The target is a Burkholderiales protein containing an AsnC/Lrp transcription regulator ligand binding domain.

Target sequence: MITPNKFISFDQSVLAKLPALQIDKKTIGIHDLYMTVSGEFENIDEFIYALDVLYILNEVNVDFDLRTVTYVD

Starting nanobody, numbered sequentially along the chain: EVQLVESGGGLVQPGGSLTLSCAASGFTFSSNGMAWYRQAPGKKRELVAGITSGGSTQYMDSVKGRFTISRDNAKNSVYLQMNSLRAEDTAVYYCARAHYLQSTDEWVVLSWGQGTLVTVSS

Backbone model:
């Protein structure tokens, strides 16, 4: 059962994990990124949510055809 | 707060030995790969040795047989035993949290330490 406090905690937990998506590589495939950082996330849905946050914030560019992530300078 | 703290660097004569240590915190050490990189003045930082979470090791060619990477998951530490040191091994050595990607046959670094200087000189 999920309460309103657990929804807020989930969003804050994901925001606290955004630094885990930082790597020392300019461009990486989305699958390779997940395999690199998956130990920091409970599941792929949490990873995708965190990646979406970075995308909305313009911290990354995503090439949907190539399925790659490129970090914005 | 990921912290990687290197120690054990110093001045050593050619043919000598040093052991580098790296104490890690701020992440689940046993589920992460670790690596040592080095950077000589004016050169690119290069992988020296890597060790996966499962214990598999890789070495650059010039250090094979002389250097040994190891990890102690109980102490959250990774080590580099350096034997038969040469002048060309002079560099700043960096501990890194790193993941080996089989798909690209490369290591991806997630976190760097501050480095420890190794000088091999007469």
């Amino acid at each position: 059962m999920i309460t309103p406090n657990k929804f807020i905690s989930f969003d804050q937990s994901v925001l606290a994990k955004l630094p885990a998506l930082q790597i020392d590589k300019k461009t990486i495939g989305i699958h390779d990124l997940y395999m690199t950082v998956s130990g920091e996330f409970e599941n792929i849905d949490e990873f995708i949510y965190a990646l979406d946050v970075l995308y909305i914030l313009n911290e990354v560019n995503v090439d949907f055809d190539l399925r790659t992530v490129t970090y914005v300078d | 707060e990921v912290q990687l703290v290197e120690s054990g660097g110093g001045l050593v004569q050619p043919g000598g030995s040093l052991t580098l240590s790296c104490a890690a915190s701020g992440f689940t050490f046993s589920s992460n790969g670790m690596a040592w990189y080095r950077q000589a003045p004016g050169k690119k930082r290069e992988l020296v040795a890597g060790i996966t979470s499962g214990g598999s090791t890789q070495y650059m060619d010039s250090v094979k047989g002389r250097f040994t990477i190891s990890r102690d998951n109980a102490k959250n530490s990774v080590y580099l035993q350096m034997n038969s040191l040469r002048a060309e091994d002079t560099a700043v050595y960096y501990c890194a949290r790193a993941h080996y990607l089989q798909s690209t046959d490369e290591w991806v670094v997630l976190s760097w330490g501050q480095g420890t200087l190794v000088t091999v000189s007469s």

All structures and binding effects described here were predicted by computation, and none was measured in the laboratory.

## Design 1: D105G

The first swap, D105G, removed a CDR3 aspartate that had no lasting contact with the target. Computed binding went down sharply, and the starting nanobody remained the current lead. The variant could not be placed reliably on the target. Lost contacts do not explain this, though glycine may have made the loop too flexible.

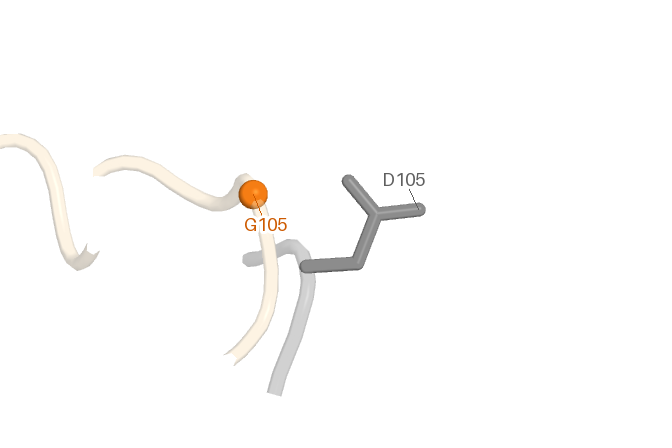
D105G, with the old side chain in gray and the new residue in orange; target residues, blue in close-ups, are too distant to appear here. Here and below, any dashes link polar atoms that lie close in one sampled model; a bond that most other predictions lack is treated as absent in the text.

## Design 2: N32G and L101Y

N32G changed Asn32 in CDR1, which grazed target Glu40, while L101Y changed Leu101 in CDR3, which rested against target Asp32. The pair was predicted to be strongly deleterious. No dependable binding mode emerged. Tyrosine may have been too bulky for the leucine's place, but its effect cannot be separated from the glycine's.

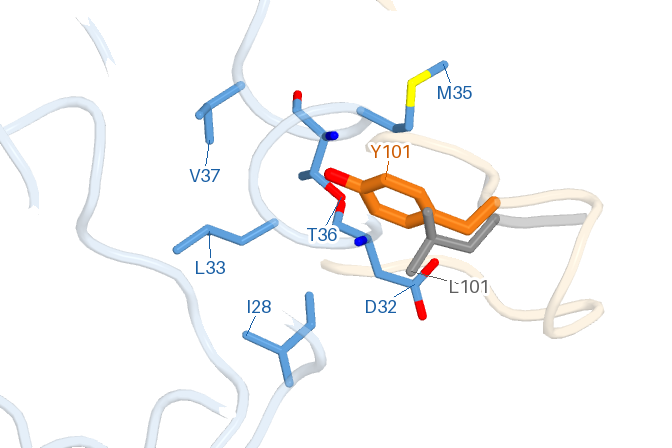
L101Y laid onto the earlier design's pose, near target Ile28, Asp32, Met35 and Thr36.

## Design 3: T104S, D105G and L110I

T104S, D105G and L110I all fell in CDR3. Thr104 had brushed target Asp32, Asp105 had no steady partner, and Leu110 lay against target Ile23 and Thr36. This design was far inferior by the score, and its placement was uncertain. D105G had done similar damage alone, so little can be inferred about the other swaps.

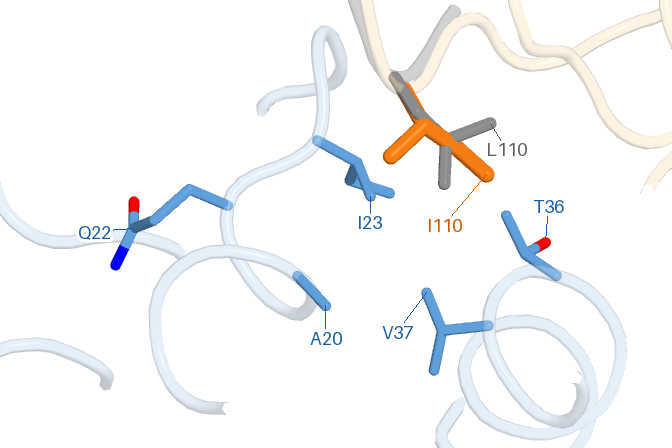
L110I among target Ala20, Gln22, Ile23, Thr36 and Val37.

## Design 4: S56N

S56N replaced a CDR2 serine that made no consistent target contact. The swap was predicted to be neutral and was not kept. Asn56 found no partner either, as one might expect of a modest polar change away from the interface.

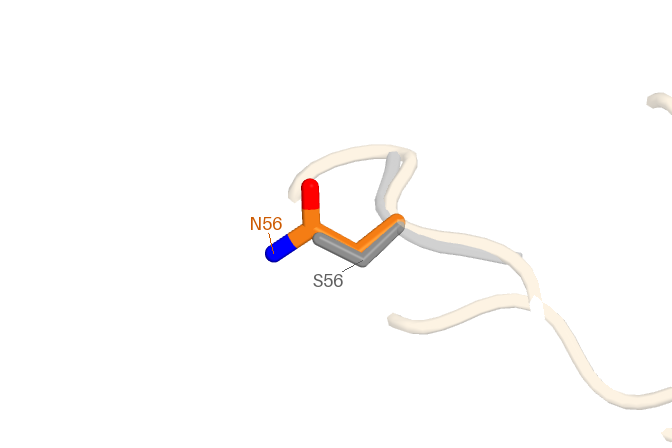
S56N, with no target residue near enough to be drawn.

## Design 5: F27L

In CDR1, F27L put leucine in place of a phenylalanine that just reached target Glu40. Computed binding stayed about level, and the current lead was retained. Leu27 lost that glancing contact, which suggests it had contributed little.

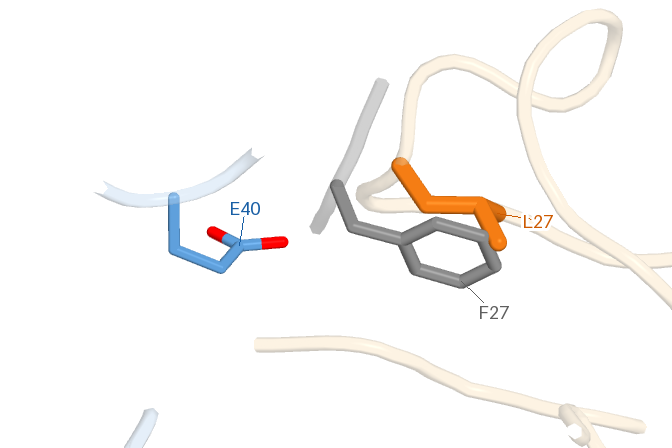
F27L beside target Glu40.

## Design 6: H99I, L101N and V108R

This design combined H99I, L101N and V108R in CDR3. His99 had hydrogen-bonded to the backbone of target Met35 and leaned on Met35 and Thr36. Leu101 met target Asp32, and Val108 sat against target Ile23 and Thr36. The variant was predicted to bind much worse, with no well-defined complex. Isoleucine cannot supply histidine's side-chain hydrogen bond, and the other swaps put polar groups at packing positions, so any of them could have contributed.

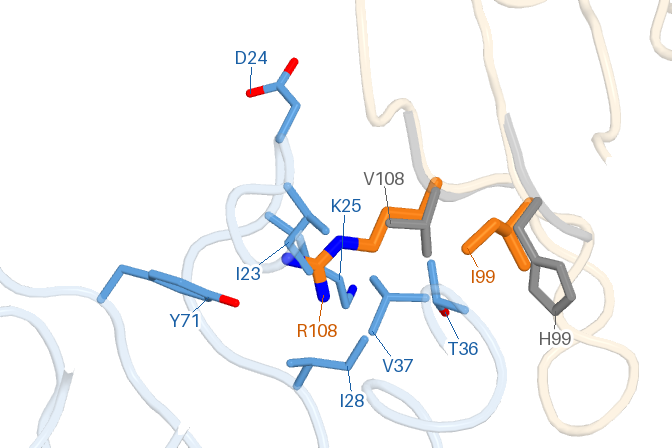
V108R and H99I laid onto the earlier design's pose, with target residues including Ile23, Ile28 and Thr36.

## Design 7: L101I

L101I exchanged the binder leucine lying against target Asp32 for its isomer. Computed binding fell steeply, and the nanobody no longer had a convincing position on the target. Isoleucine is similarly hydrophobic but branches closer to the backbone, so shape probably mattered here, either for packing on the target helix or for the loop's conformation.

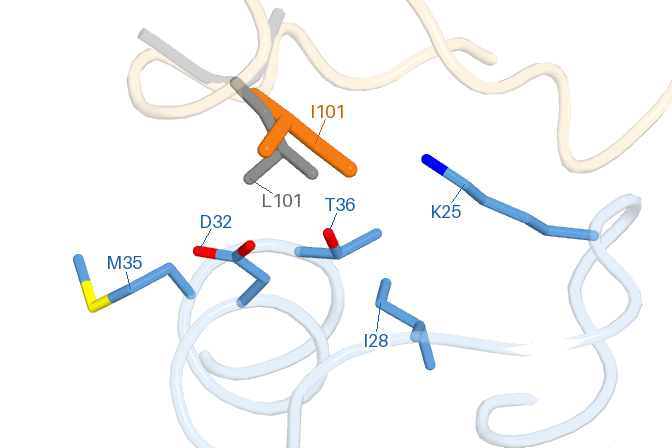
L101I with target Lys25, Ile28, Asp32, Met35 and Thr36.

## Design 8: L101D

L101D gave the same binder position, next to target Asp32, an acidic side chain. The prediction was strongly deleterious, with no trustworthy pose. Aspartate branches where leucine does, but it offers less nonpolar surface and would likely repel the target's carboxylate.

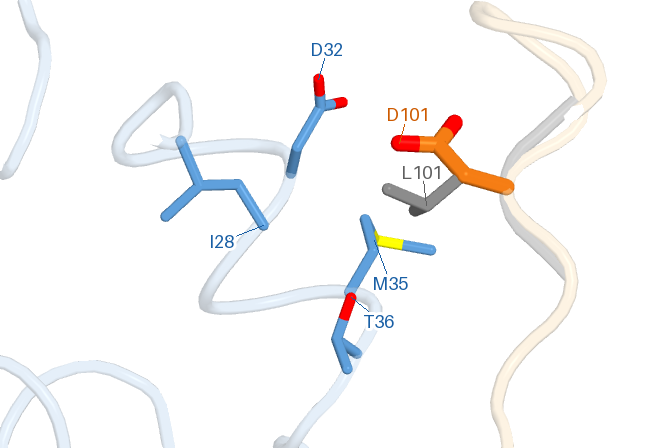
L101D laid onto the earlier design's pose, near target Ile28, Asp32, Met35 and Thr36.

## Design 9: N32R, L101E and V108W

N32R, L101E and V108W came together. Binder Asn32 had skimmed target Glu40, Leu101 had met target Asp32, and Val108 had pressed against target Ile23 and Thr36. The design was inferior by the score, so the starting sequence stayed the current lead. Its contacts could not be assigned with confidence. Repulsion between the new glutamate and target Asp32 is plausible, as is crowding by tryptophan, but neither was isolated.

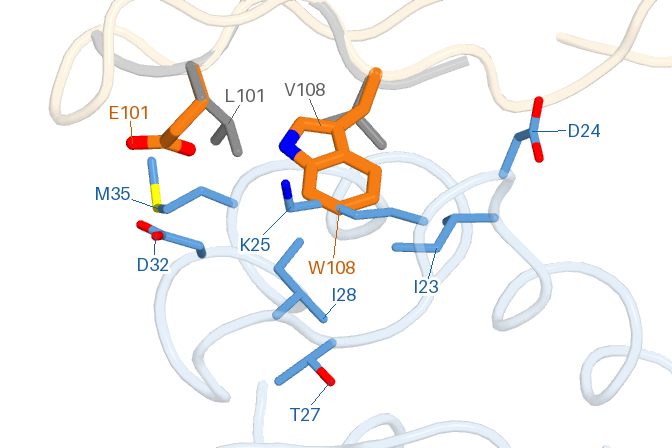
V108W and L101E laid onto the earlier design's pose, with target residues including Ile23, Lys25, Ile28 and Asp32.

## Design 10: Q102E and S103H

Q102E and S103H altered neighbours in CDR3. Gln102 had no stable target contact, whereas Ser103 hydrogen-bonded to target Asp32. The pair was predicted to be beneficial, and both swaps entered the current lead. His103 kept the hydrogen bond and also packed against Asp32, while Glu102 remained without a partner. The ring's added surface is an attractive explanation, although a contribution from the glutamate cannot be excluded.

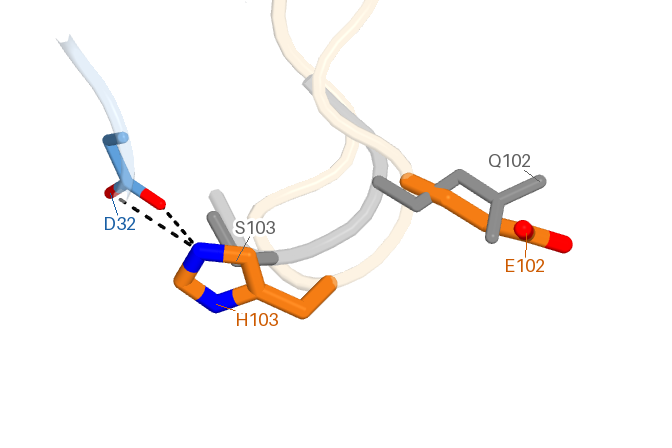
S103H and Q102E with target Asp32.

## Design 11: F27L and E106K

F27L returned alongside E106K. In the current lead, Phe27 had no persistent target contact, and CDR3 Glu106 formed a salt bridge with target Lys25. Computed binding dropped a long way, and no reliable complex was obtained. Since F27L had been neutral in the starting nanobody, the charge reversal is the likelier cause: it would set lysine against lysine.

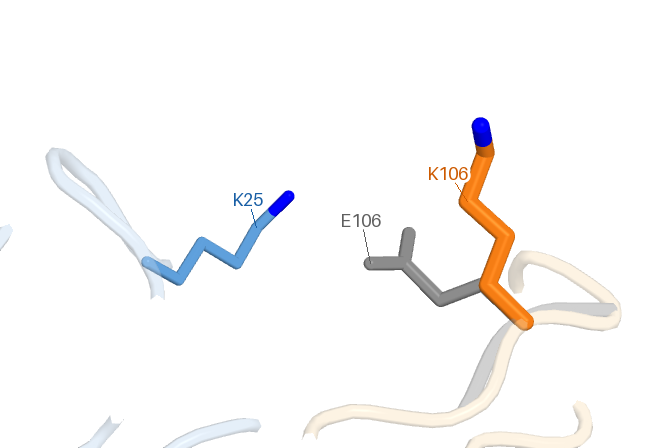
E106K laid onto the earlier design's pose, beside target Lys25.

## Design 12: N32Q, H103R and V109N

Here the swaps were N32Q, H103R and V109N. Binder Asn32 now had no regular partner, His103 bonded to and lay against target Asp32, and Val109 both packed against target Asp24 and shared a backbone-to-backbone hydrogen bond with it. The design was predicted to bind far worse. Arg103 made a salt bridge with Asp32 and Asn109 kept the backbone bond, but both positions lost their packing, and Gln32 stayed unengaged. The salt bridge may not have compensated for the lost fit, though no single swap can be blamed.

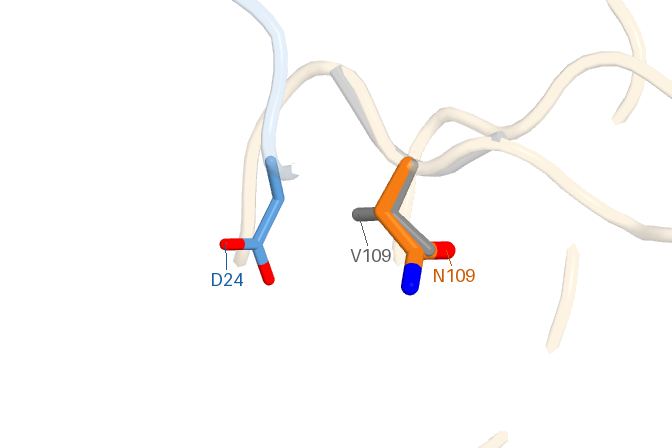
V109N next to target Asp24.

## Design 13: E102P, H103S and L110I

E102P changed a binder glutamate with no steady contact, H103S restored serine where histidine engaged target Asp32, and L110I altered the leucine against target Ile23 and Thr36. Together they were predicted to be highly deleterious, leaving the binding mode unresolved. Serine had supported a defined complex at the start, so suspicion falls more on proline's backbone constraint or isoleucine's branching.

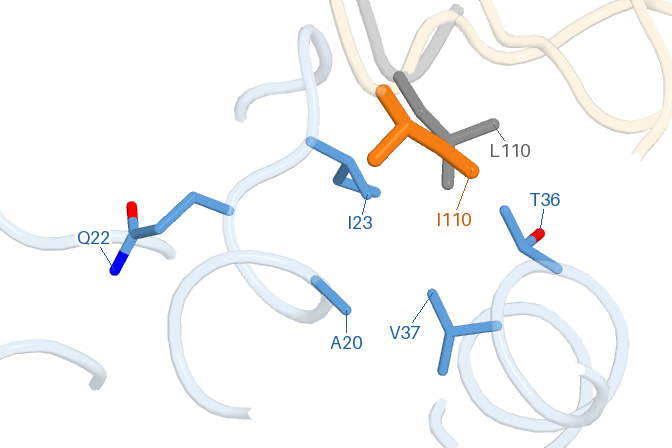
L110I surrounded by target Ala20, Gln22, Ile23, Thr36 and Val37.

## Design 14: S53D, T104S and L110T

S53D in CDR2 accompanied T104S and L110T in CDR3. Ser53 had no sustained target contact, Thr104 lightly touched target Asp32, and Leu110 rested on target Ile23 and Thr36. Computed binding went up, and all three swaps were carried forward. Neither Asp53 nor Ser104 held a target contact, and Thr110 only brushed target Gln22, Ile23, Thr36 and Val37. These contacts do not account for the gain.

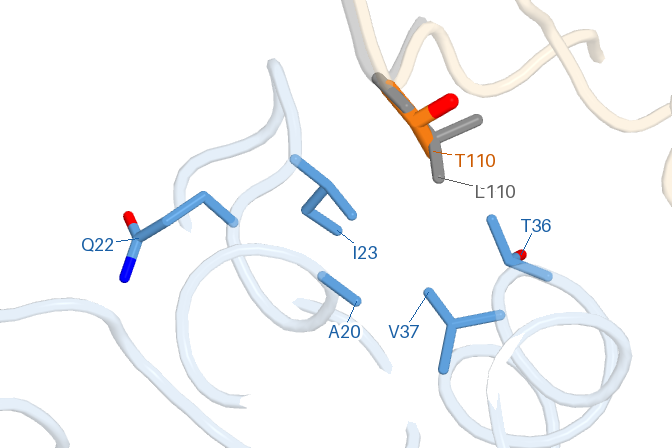
L110T with target Ala20, Gln22, Ile23, Thr36 and Val37.

## Design 15: T110R

T110R put a long, basic side chain where the binder's threonine had grazed target Gln22, Ile23, Thr36 and Val37. The design was superior by the score and became the current lead. Arg110 hydrogen-bonded to the backbones of target Ala20 and Thr36, packed along Thr36 and Val37, and formed a salt bridge with Glu40. Arginine probably suited this site because its aliphatic stem could pack while its guanidinium reached both backbone carbonyls and a carboxylate.

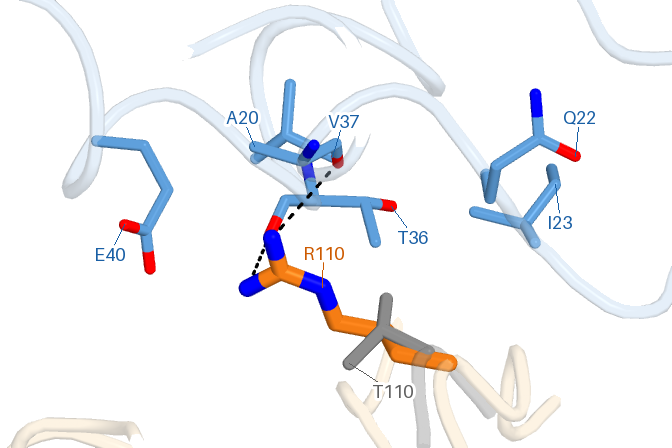
T110R with target residues including Ala20, Thr36, Val37 and Glu40.

## Design 16: R110L

R110L restored the binder's original leucine in place of the arginine that engaged target Ala20, Thr36, Val37 and Glu40. The reversion was predicted to bind much worse, and arginine stayed. Leu110 again lay against target Ile23 and Thr36, but the hydrogen bonds and salt bridge were gone. Nonpolar packing apparently could not replace that polar network.

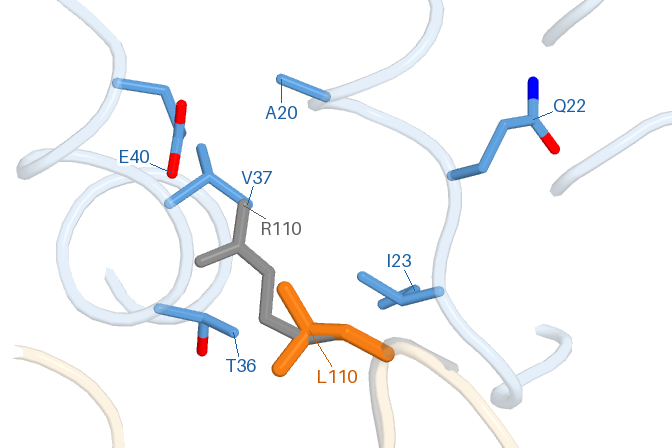
R110L with target residues including Ala20, Ile23, Thr36 and Glu40.

## Design 17: H99N

H99N replaced the binder histidine that bonded to the backbone of target Met35 and packed against Met35 and Thr36. Computed binding went down markedly, and the swap was dropped. Asn99 bonded to the backbone of Thr36 instead and still lay against that residue, but lost Met35. The larger ring seems to have provided reach and surface that the amide lacked.

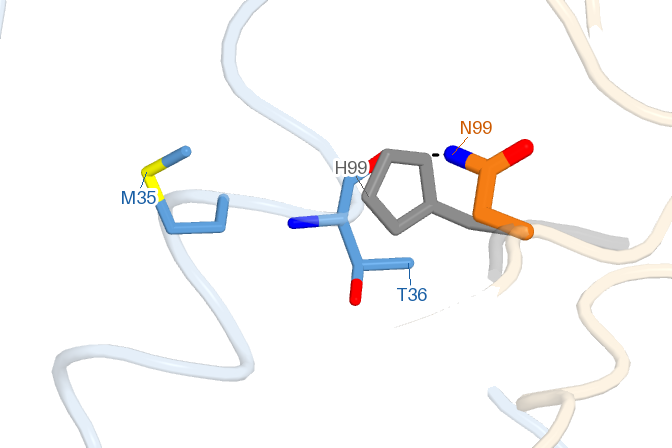
H99N beside target Met35 and Thr36.

## The resulting nanobody

The best overall was design 15, carrying S53D, Q102E, S103H, T104S and L110R relative to the start. It was predicted to bind far better than the starting nanobody, with a confidently modelled interface.

Final sequence: EVQLVESGGGLVQPGGSLTLSCAASGFTFSSNGMAWYRQAPGKKRELVAGITDGGSTQYMDSVKGRFTISRDNAKNSVYLQMNSLRAEDTAVYYCARAHYLEHSDEWVVRSWGQGTLVTVSS

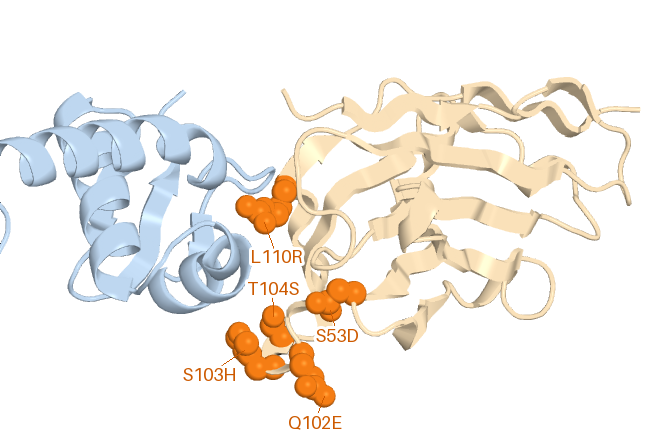
The final complex, with the target in pale blue, the binder in pale orange and side chains that differ from the start as orange spheres.

## What the predictions favor

The predictions favored an interface carried by CDR3, with charges complementing the target's: binder Arg97 and Arg110 paired with target Glu40, and binder Glu106 with target Lys25. Arginine at 110 had the clearest support, and it also reached the target backbone.

Along the target helix bearing Asp32, Met35 and Thr36, the preferred binder residues were His99, Leu101 and His103, with the histidines combining hydrogen bonding and packing. His103, however, was never tested as a lone swap. Nearby, binder Val108 supplied a compact hydrophobic side chain against target Ile23, Ile28 and Thr36, while the Val109 backbone and framework Trp112 hydrogen-bonded to target Asp24, with both residues also packing there.

The predictions argue against isoleucine or aspartate at binder position 101, asparagine at 99, a return to leucine at 110 and, probably, a positive charge at 106. Conservative swaps at 27 and 56 were tolerated, but glycine at 105 was not, which suggests that preserving the shape of CDR3 matters even where it makes no steady contact with the target.